Designing an antibody against acetyl-CoA decarbonylase/synthase subunit epsilon

A tryptophan in a helix near the N-terminus marks this site on the target, the epsilon subunit of the acetyl-CoA decarbonylase/synthase complex from TACK group archaea. The binder is an antibody Fv, numbered sequentially along each chain. Every structure and binding effect here is computed, not measured.

Target sequence: MIMMAAVTPWQWGNVPGPRTANVLRPEVAGKMIKAAKRPLLIVGGALLEWRFNGRPLIDFALELGKRGIPIVATSNTLKAFLEKGFDKVLVMSLVDVVNRLQDPKWSLDGKGPYTHVIFLGISYQFESQVLSTLKNFAPHLITISLDRFYHPNASFSFNNLSEKEWGEALNEVLKTI

Starting design and first baseline: VH: QVQLQESGPGLVAPSQSLSITCTVSGFSLTSYGVNWVRQPPGKGLEWLGMISYDGSTYYNSALKSRLSISKDNSKSQVFLKMNSLHTDDTARYYCAREFEYSMEYWGQGTTLTVSS VL: DIVLTQSPASLSASVGETVTITCRASGNIRASFAWYQQKQGKSPQLLVYYAELLADGVPSRFSGSGSGTQYSLKINSLQPEDFGSYYCQHSYDGQSTFGGGTKLEIK

Predicted complex (target, then binder):
Amino acid sequence: MIMMAAVTPWQWGNVPGPRTANVLRPEVAGKMIKAAKRPLLIVGGALLEWRFNGRPLIDFALELGKRGIPIVATSNTLKAFLEKGFDKVLVMSLVDVVNRLQDPKWSLDGKGPYTHVIFLGISYQFESQVLSTLKNFAPHLITISLDRFYHPNASFSFNNLSEKEWGEALNEVLKTI
Amino acid sequence: QVQLQESGPGLVAPSQSLSITCTVSGFSLTSYGVNWVRQPPGKGLEWLGMISYDGSTYYNSALKSRLSISKDNSKSQVFLKMNSLHTDDTARYYCAREFEYSMEYWGQGTTLTVSS
Amino acid sequence: DIVLTQSPASLSASVGETVTITCRASGNIRASFAWYQQKQGKSPQLLVYYAELLADGVPSRFSGSGSGTQYSLKINSLQPEDFGSYYCQHSYDGQSTFGGGTKLEIK
Repeated sequence: MIMMAAVTPWQWGNVPGPRTANVLRPEVAGKMIKAAKRPLLIVGGALLEWRFNGRPLIDFALELGKRGIPIVATSNTLKAFLEKGFDKVLVMSLVDVVNRLQDPKWSLDGKGPYTHVIFLGISYQFESQVLSTLKNFAPHLITISLDRFYHPNASFSFNNLSEKEWGEALNEVLKTI
Repeated sequence: QVQLQESGPGLVAPSQSLSITCTVSGFSLTSYGVNWVRQPPGKGLEWLGMISYDGSTYYNSALKSRLSISKDNSKSQVFLKMNSLHTDDTARYYCAREFEYSMEYWGQGTTLTVSS
Repeated sequence: DIVLTQSPASLSASVGETVTITCRASGNIRASFAWYQQKQGKSPQLLVYYAELLADGVPSRFSGSGSGTQYSLKINSLQPEDFGSYYCQHSYDGQSTFGGGTKLEIK
């Protein structure tokens, strides 16, 4: 069985309409994150509960943070970052950061607007609502969902993945960034 | 060494039907879709349609009533059929491999002239 | 259906100059956006996919950008081999559309 096959055009070919997400291969997701001029990672409370390849999901977020990607810690996740020895996170509610992102001039550091907003560890219903809001009111942003299930409201999303496939996809992103 | 090669009749009379074959090598039609694109002399590119890896077909809405795309995975061939030809269908016809919503590898194209 | 309006239709420039070609979509597209180069008498070649990623073998003097309805291709320090025609393209499940093209000529 070809897990996360690099040639899986079958995943995007069945996605309807121009209002749906582009389905990403993991290595392309990594290239996109690496090339992003002003990325922002937003994490939710499922970061504390979910795992990938037997590892805590927060370990993935930490690897992006070590690469200099700014992290907004939502849903009471700050303590978990501090326990891992990582304090370069900003605390905001999900609603607050999403409201701020609608302003095309806003940034945490004053160095110009974000270009790519990456979502990880957020429950499906909350993430879908956030992505819908940004799709309609922040068209200047490219949104990337790295969560396990397909998010049609994102610009880019994985297709539905098994837990094993998702773990392999996240590992491939880490190899590529 | 991904390759696509178009082959067709070259010259066809108006009102007749066109059939063009795209023969591929270096990849499987069960893993990648194939697009068809044409270019009239001196003009731009026009997408005609595609067949996905799973056999689903998609057509340019303006031409859909005249187009049919099919494939034979075992022969590594994709087929474009166009009915009710008009002189405006004179163009160079390309097939191209689908990749990440883009067309990464293109054939050299084959010229179709529709003339009485 | 999404319409792509590409501008300019033609452009004259000298070797060493920097040029920008733009493409505007009639509705919000999701960065499923590509740029192609076509040299006289040749097949098109992919330059940029997903609005900003360079295809393999494309020189770094090419760059793509954009989101929403506005997309651009920038060519820094033009080389003799860069002259030819350029096309933007949007593709989504069920439909694909090319812009009208830009002919880039040597001055």

Design 1. What happens with heavy-chain D54S and light-chain S32F and D93T? S32 hydrogen-bonds to target N22, D93 grazes target W12, G13 and N14, and D54 has no steady contact. Result: The design falls far behind in the prediction, with no reliable binding arrangement. Phenylalanine cannot make serine's hydrogen bond, which may contribute.

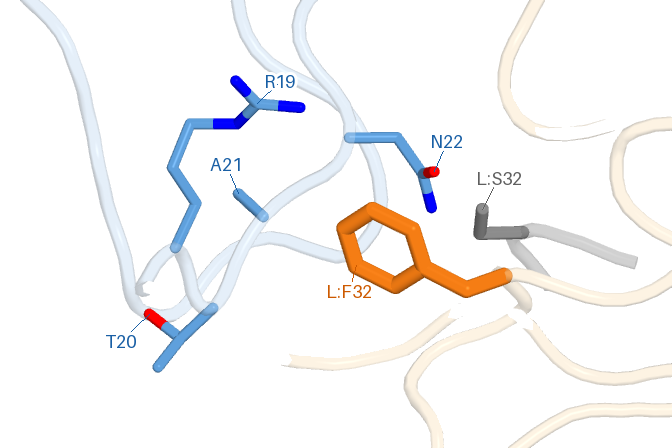
Light-chain S32F near target T20 and N22, with the old side chain gray, the new one orange and target residues blue. Each close-up shows one of several predicted models, with close polar atoms joined by dashes; the discussion ignores those that don't recur across predictions.

Design 2. How do heavy-chain E100G and light-chain E52Q fare? E100 forms a salt bridge with target R25 and lies against target V28; E52 hydrogen-bonds to target H116. Result: Predicted affinity falls sharply, and the antibody cannot be placed with confidence. Removing two acids that face basic residues is a plausible cause.

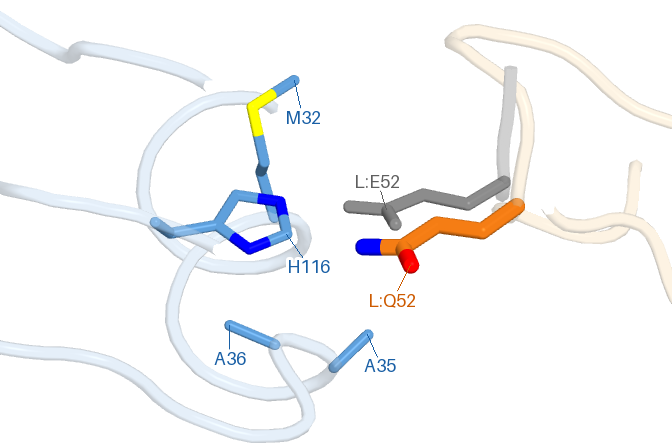
Light-chain E52Q beside target M32 and H116.

Design 3. What about heavy-chain S31L with light-chain R30T? S31 has no stable partner. R30, in CDR-L1, hydrogen-bonds to target N22, N153 and A154 and rests against the like-charged target K135. Result: The calculation strongly disfavors the pair and yields no trustworthy complex. Threonine may be too short to replace arginine's contacts.

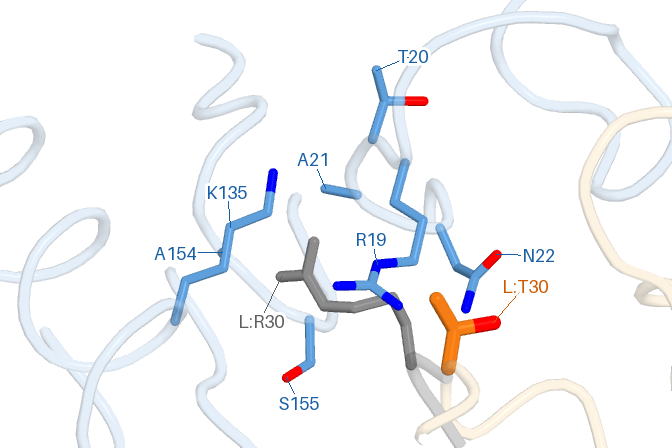
Light-chain R30T among target N22, K135 and A154.

Design 4. What do heavy-chain Y53S, D54S and Y58D do in CDR-H2? Only Y53 engages the target, hydrogen-bonding to its N14. Result: The design comes out ahead in the prediction and becomes the baseline. Both serines brush target N14, S53 also brushes target Q11, and D58 makes no lasting contact. These faint contacts do not explain the gain.

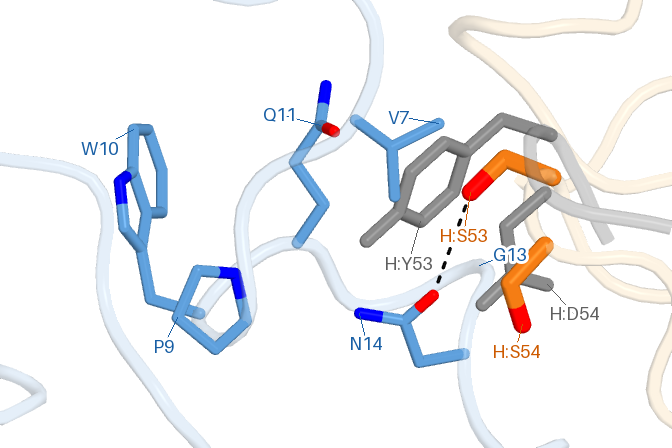
Heavy-chain Y53S and D54S near target Q11 and N14.

Design 5. What follows from light-chain R30L and L53I? R30 now hydrogen-bonds to the target backbone at T20, P152 and A154, while L53 touches target M32. Result: Predicted affinity drops steeply. I53 meets target K31 and M32. L30 touches target T20 and keeps its own backbone bond to target N22, but arginine's other hydrogen bonds vanish, perhaps without enough packing in return.

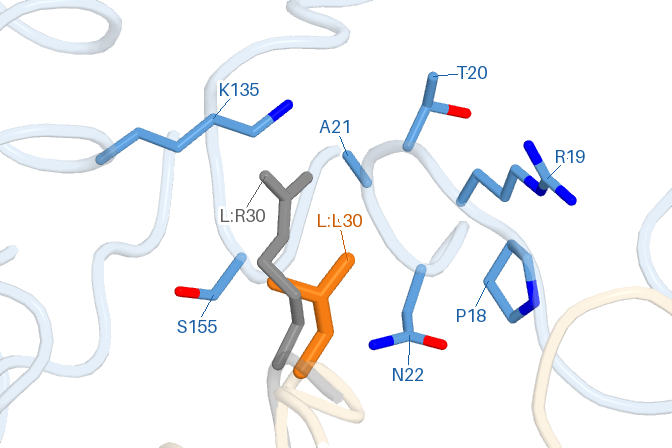
Light-chain R30L near target T20, N22 and K135.

Design 6. How does restoring tyrosine with heavy-chain S53Y combine with heavy-chain E100T? S53 skims target Q11 and N14, and E100 pairs with target R25. Result: The calculation disfavors the combination. Y53 lies against target Q11 and W12, but T100 hardly reaches R25. The missing salt bridge probably outweighs the added packing.

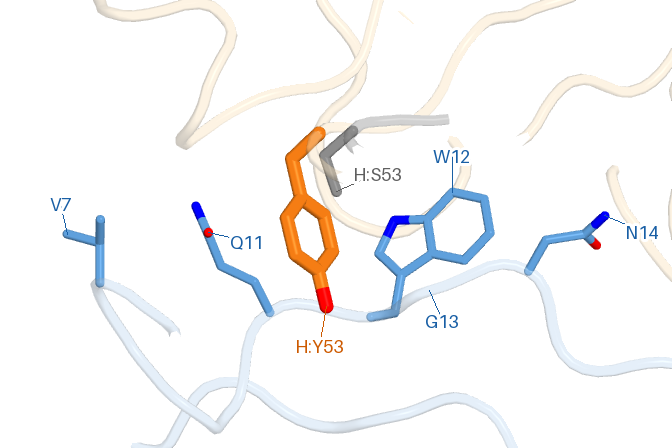
Heavy-chain S53Y beside target Q11, W12 and N14.

Design 7. What comes of heavy-chain F99V with light-chain A31I? F99 currently has no steady contact, and A31 sits against target F156. Result: The design lands far behind in the prediction. V99 reaches target R25 and I31 adds target I142, yet light-chain R30 and Y50 lose contacts with target N22. The bulkier isoleucine may displace its neighbors.

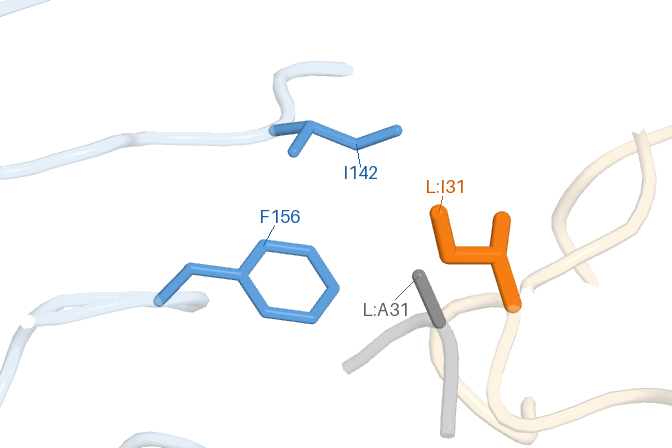
Light-chain A31I with target I142 and F156.

Design 8. How do heavy-chain S52T and light-chain D93Y compare with the baseline? S52 grazes target G13, and D93 grazes target P18 and R19. Result: Predicted affinity falls. T52 still skims G13 and Y93 settles against P18, so the contacts offer no clear reason.

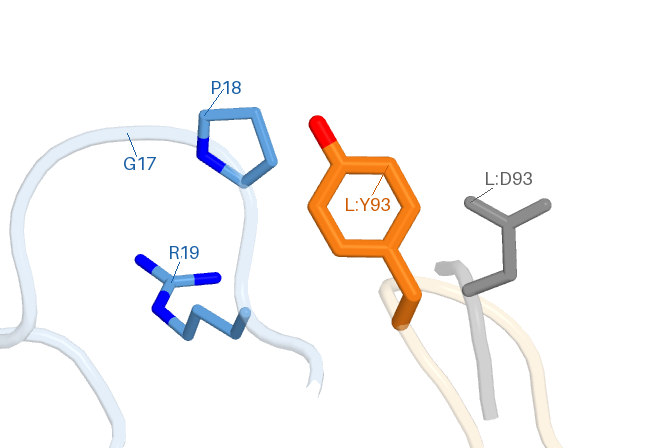
Light-chain D93Y near target P18 and R19.

Design 9. What about heavy-chain G33S and S52H? G33 has no regular partner, and S52 lightly touches target G13. Result: This pair comes out behind in the prediction. Neither new residue holds a target contact, so the added bulk seems to buy nothing, though the loss is unexplained.

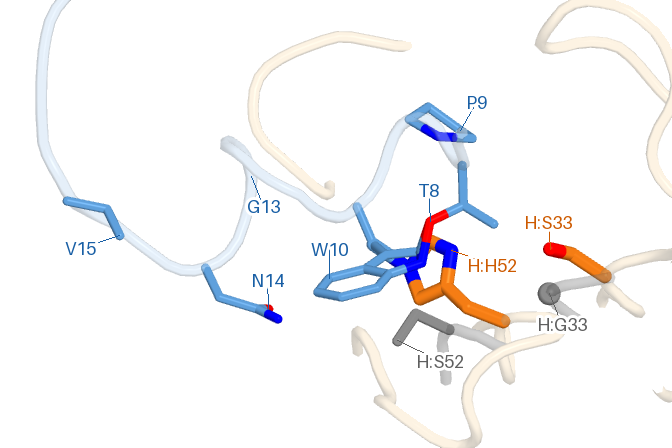
Heavy-chain S52H and G33S near target G13 and N14.

Design 10. What happens with heavy-chain Y101I and light-chain R30M? Y101 lies against target W12 and N22; R30 bonds to the target backbone but sits close to positively charged target K135. Result: Predicted affinity rises, making this the baseline. I101 only brushes those partners. M30 keeps the backbone bond to N22 and nestles against target K135, A154 and S155. Methionine may supply reach without charge repulsion, although neither replacement is tested alone.

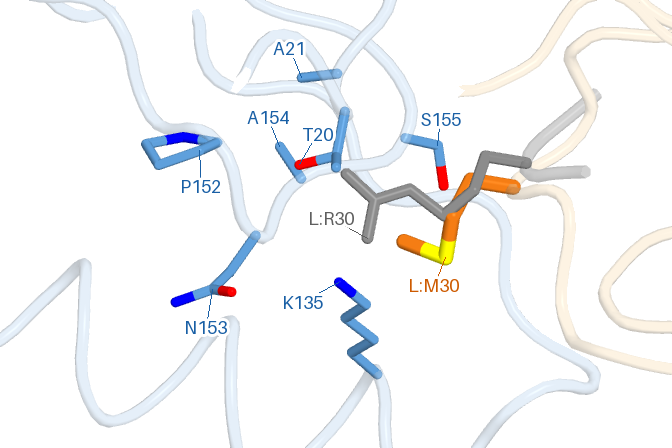
Light-chain R30M among target K135, A154 and S155.

Design 11. What do light-chain S91G and G94N do in CDR-L3, where neither old residue steadily touches the target? Result: The design is favored by the calculation and becomes the baseline. G91 grazes target W12, N94 rests on target R19, and light-chain Y92 gains a hydrogen bond to target K135. Relocating the flexible glycine may help the loop fit.

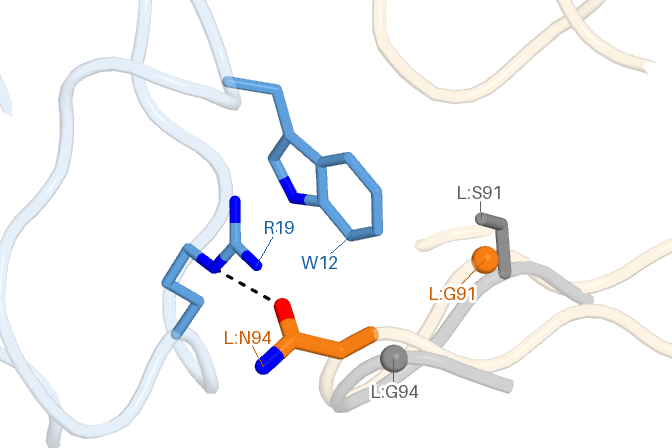
Light-chain G94N and S91G with target W12 and R19.

Design 12. How do heavy-chain S52N and light-chain N28W fare? S52 skims target G13, and N28 skims target K135 and P139. Result: Predicted affinity falls sharply. W28 leans on P139, N52 has no steady contact, and light-chain Y92, D93 and N94 each lose an interaction. The large ring may pull CDR-L3 out of position.

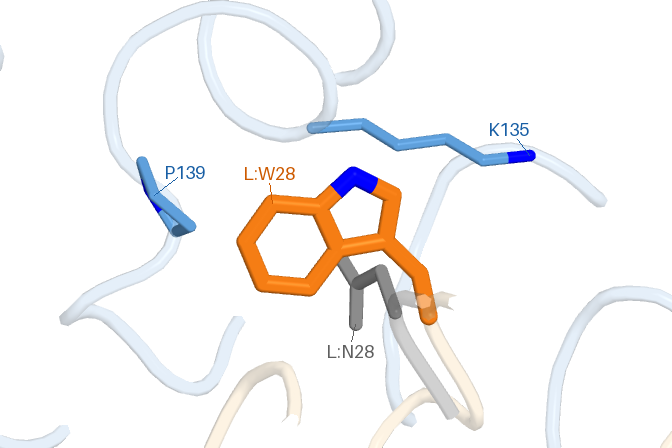
Light-chain N28W beside target K135 and P139.

Design 13. What follows from light-chain Y50H and D93L? Y50 covers target N22, L24, V28, M32 and F156, while D93 touches target T20. Result: The calculation disfavors them. L93 retains T20, but H50 loses L24 and V28. A smaller, more polar ring probably covers this largely hydrophobic patch less well.

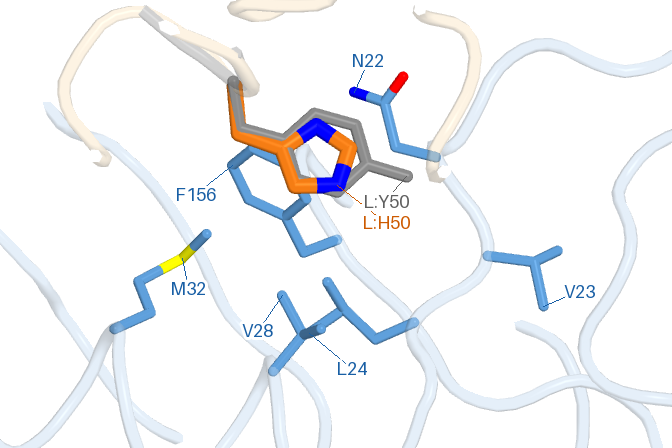
Light-chain Y50H among target L24, V28, M32 and F156.

Design 14. What about heavy-chain T30L with light-chain M30E? The threonine has no stable contact; the methionine lies against target K135 and S155. Result: The design comes out behind in the prediction. The leucine grazes target V7 and Q11. The glutamate hydrogen-bonds to S155 but forms no salt bridge with K135, suggesting that nonpolar packing serves better here than an opposite charge.

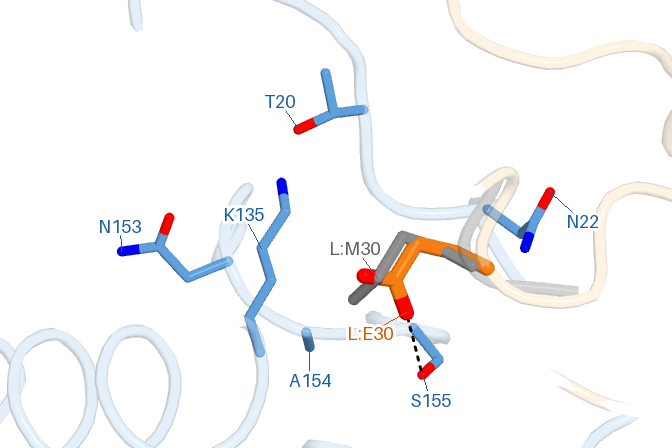
Light-chain M30E near target N22, K135 and S155.

Design 15. What comes of light-chain M30L and S32N? M30 touches target K135 and S155, and S32 hydrogen-bonds to target N22. Result: Predicted affinity drops by a wide margin. L30 keeps that packing, but both positions lose their hydrogen bonds to N22. A branched leucine or a larger asparagine may upset the loop's fit.

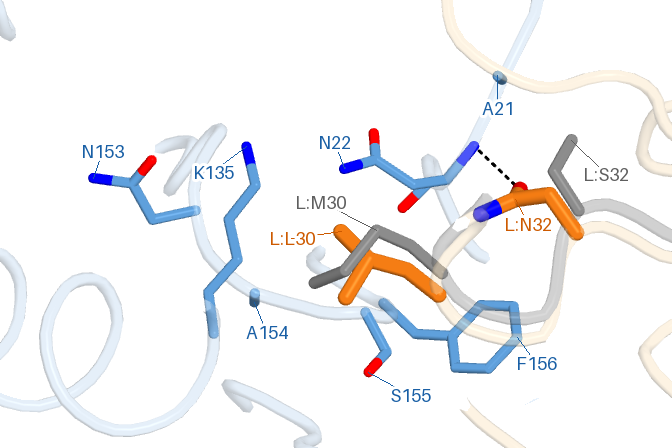
Light-chain M30L and S32N around target N22, S155 and F156.

Design 16. How does heavy-chain F99S combine with light-chain E52K and N94S? F99 lacks a steady partner, E52 bonds to target H116, and N94 touches target R19. Result: The calculation strongly disfavors the trio. S99 brushes target W12, while K52 and S94 scarcely reach the former partners. Charge reversal beside the histidine may contribute.

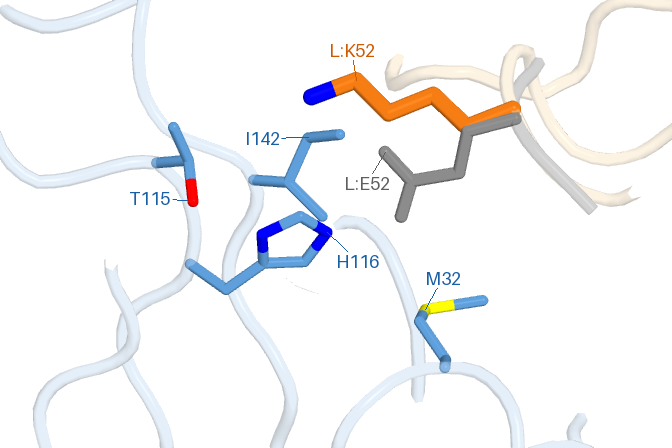
Light-chain E52K near target H116 and I142.

Design 17. What happens with heavy-chain S31A and light-chain Y92D? The S31 backbone now bonds to target Q11; Y92 rests on target T20 and bonds to target K135. Result: The design finishes far behind in the prediction. The antibody shifts, neither new residue holds a contact, and light-chain D93 and N94 lose their packing. The tyrosine may anchor CDR-L3.

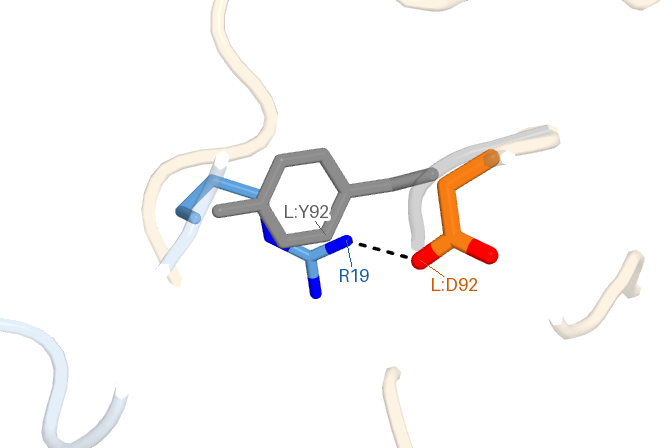
Light-chain Y92D near target R19, with the old binder overlaid on the new pose.

Which design is best overall? Design 11 stands far ahead of the start in the prediction, with a confidently modelled interface. It carries heavy-chain Y53S, D54S, Y58D and Y101I and light-chain R30M, S91G and G94N.

Final design: VH: QVQLQESGPGLVAPSQSLSITCTVSGFSLTSYGVNWVRQPPGKGLEWLGMISSSGSTDYNSALKSRLSISKDNSKSQVFLKMNSLHTDDTARYYCAREFEISMEYWGQGTTLTVSS VL: DIVLTQSPASLSASVGETVTITCRASGNIMASFAWYQQKQGKSPQLLVYYAELLADGVPSRFSGSGSGTQYSLKINSLQPEDFGSYYCQHGYDNQSTFGGGTKLEIK

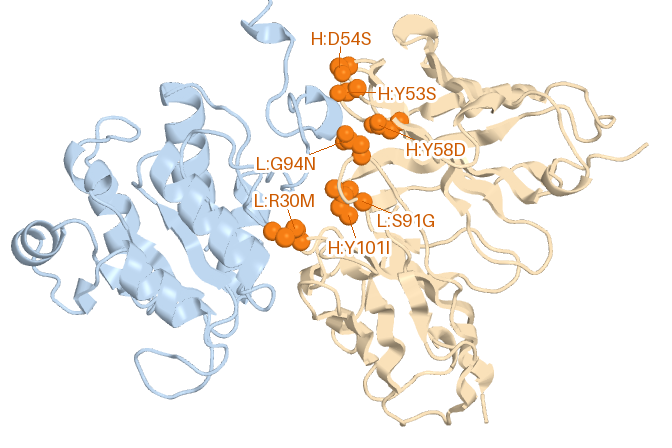
The final complex, with the target pale blue, the binder pale orange and side chains differing from the start as orange spheres.

What does this target want? Replacements always come in groups, so single-position preferences are inferences. The predictions favor an interface carried mainly by light-chain residues: flexible, neutral M30 against target K135, small A31 against target I142 and F156, and S32 bonding to target N22. They also favor light-chain Y50 as a broad ring over the hydrophobic patch, acidic E52 beside target H116, and Y92 and N94 along target T20 and R19.

On the heavy-chain side, they favor acidic E100 paired with target R25, nonpolar I101 against target W12, and small, polar S53 near target Q11. They disfavor designs that remove either acid, enlarge heavy-chain S52 or light-chain N28, A31 or S32, or put a branched or acidic side chain at light-chain position 30.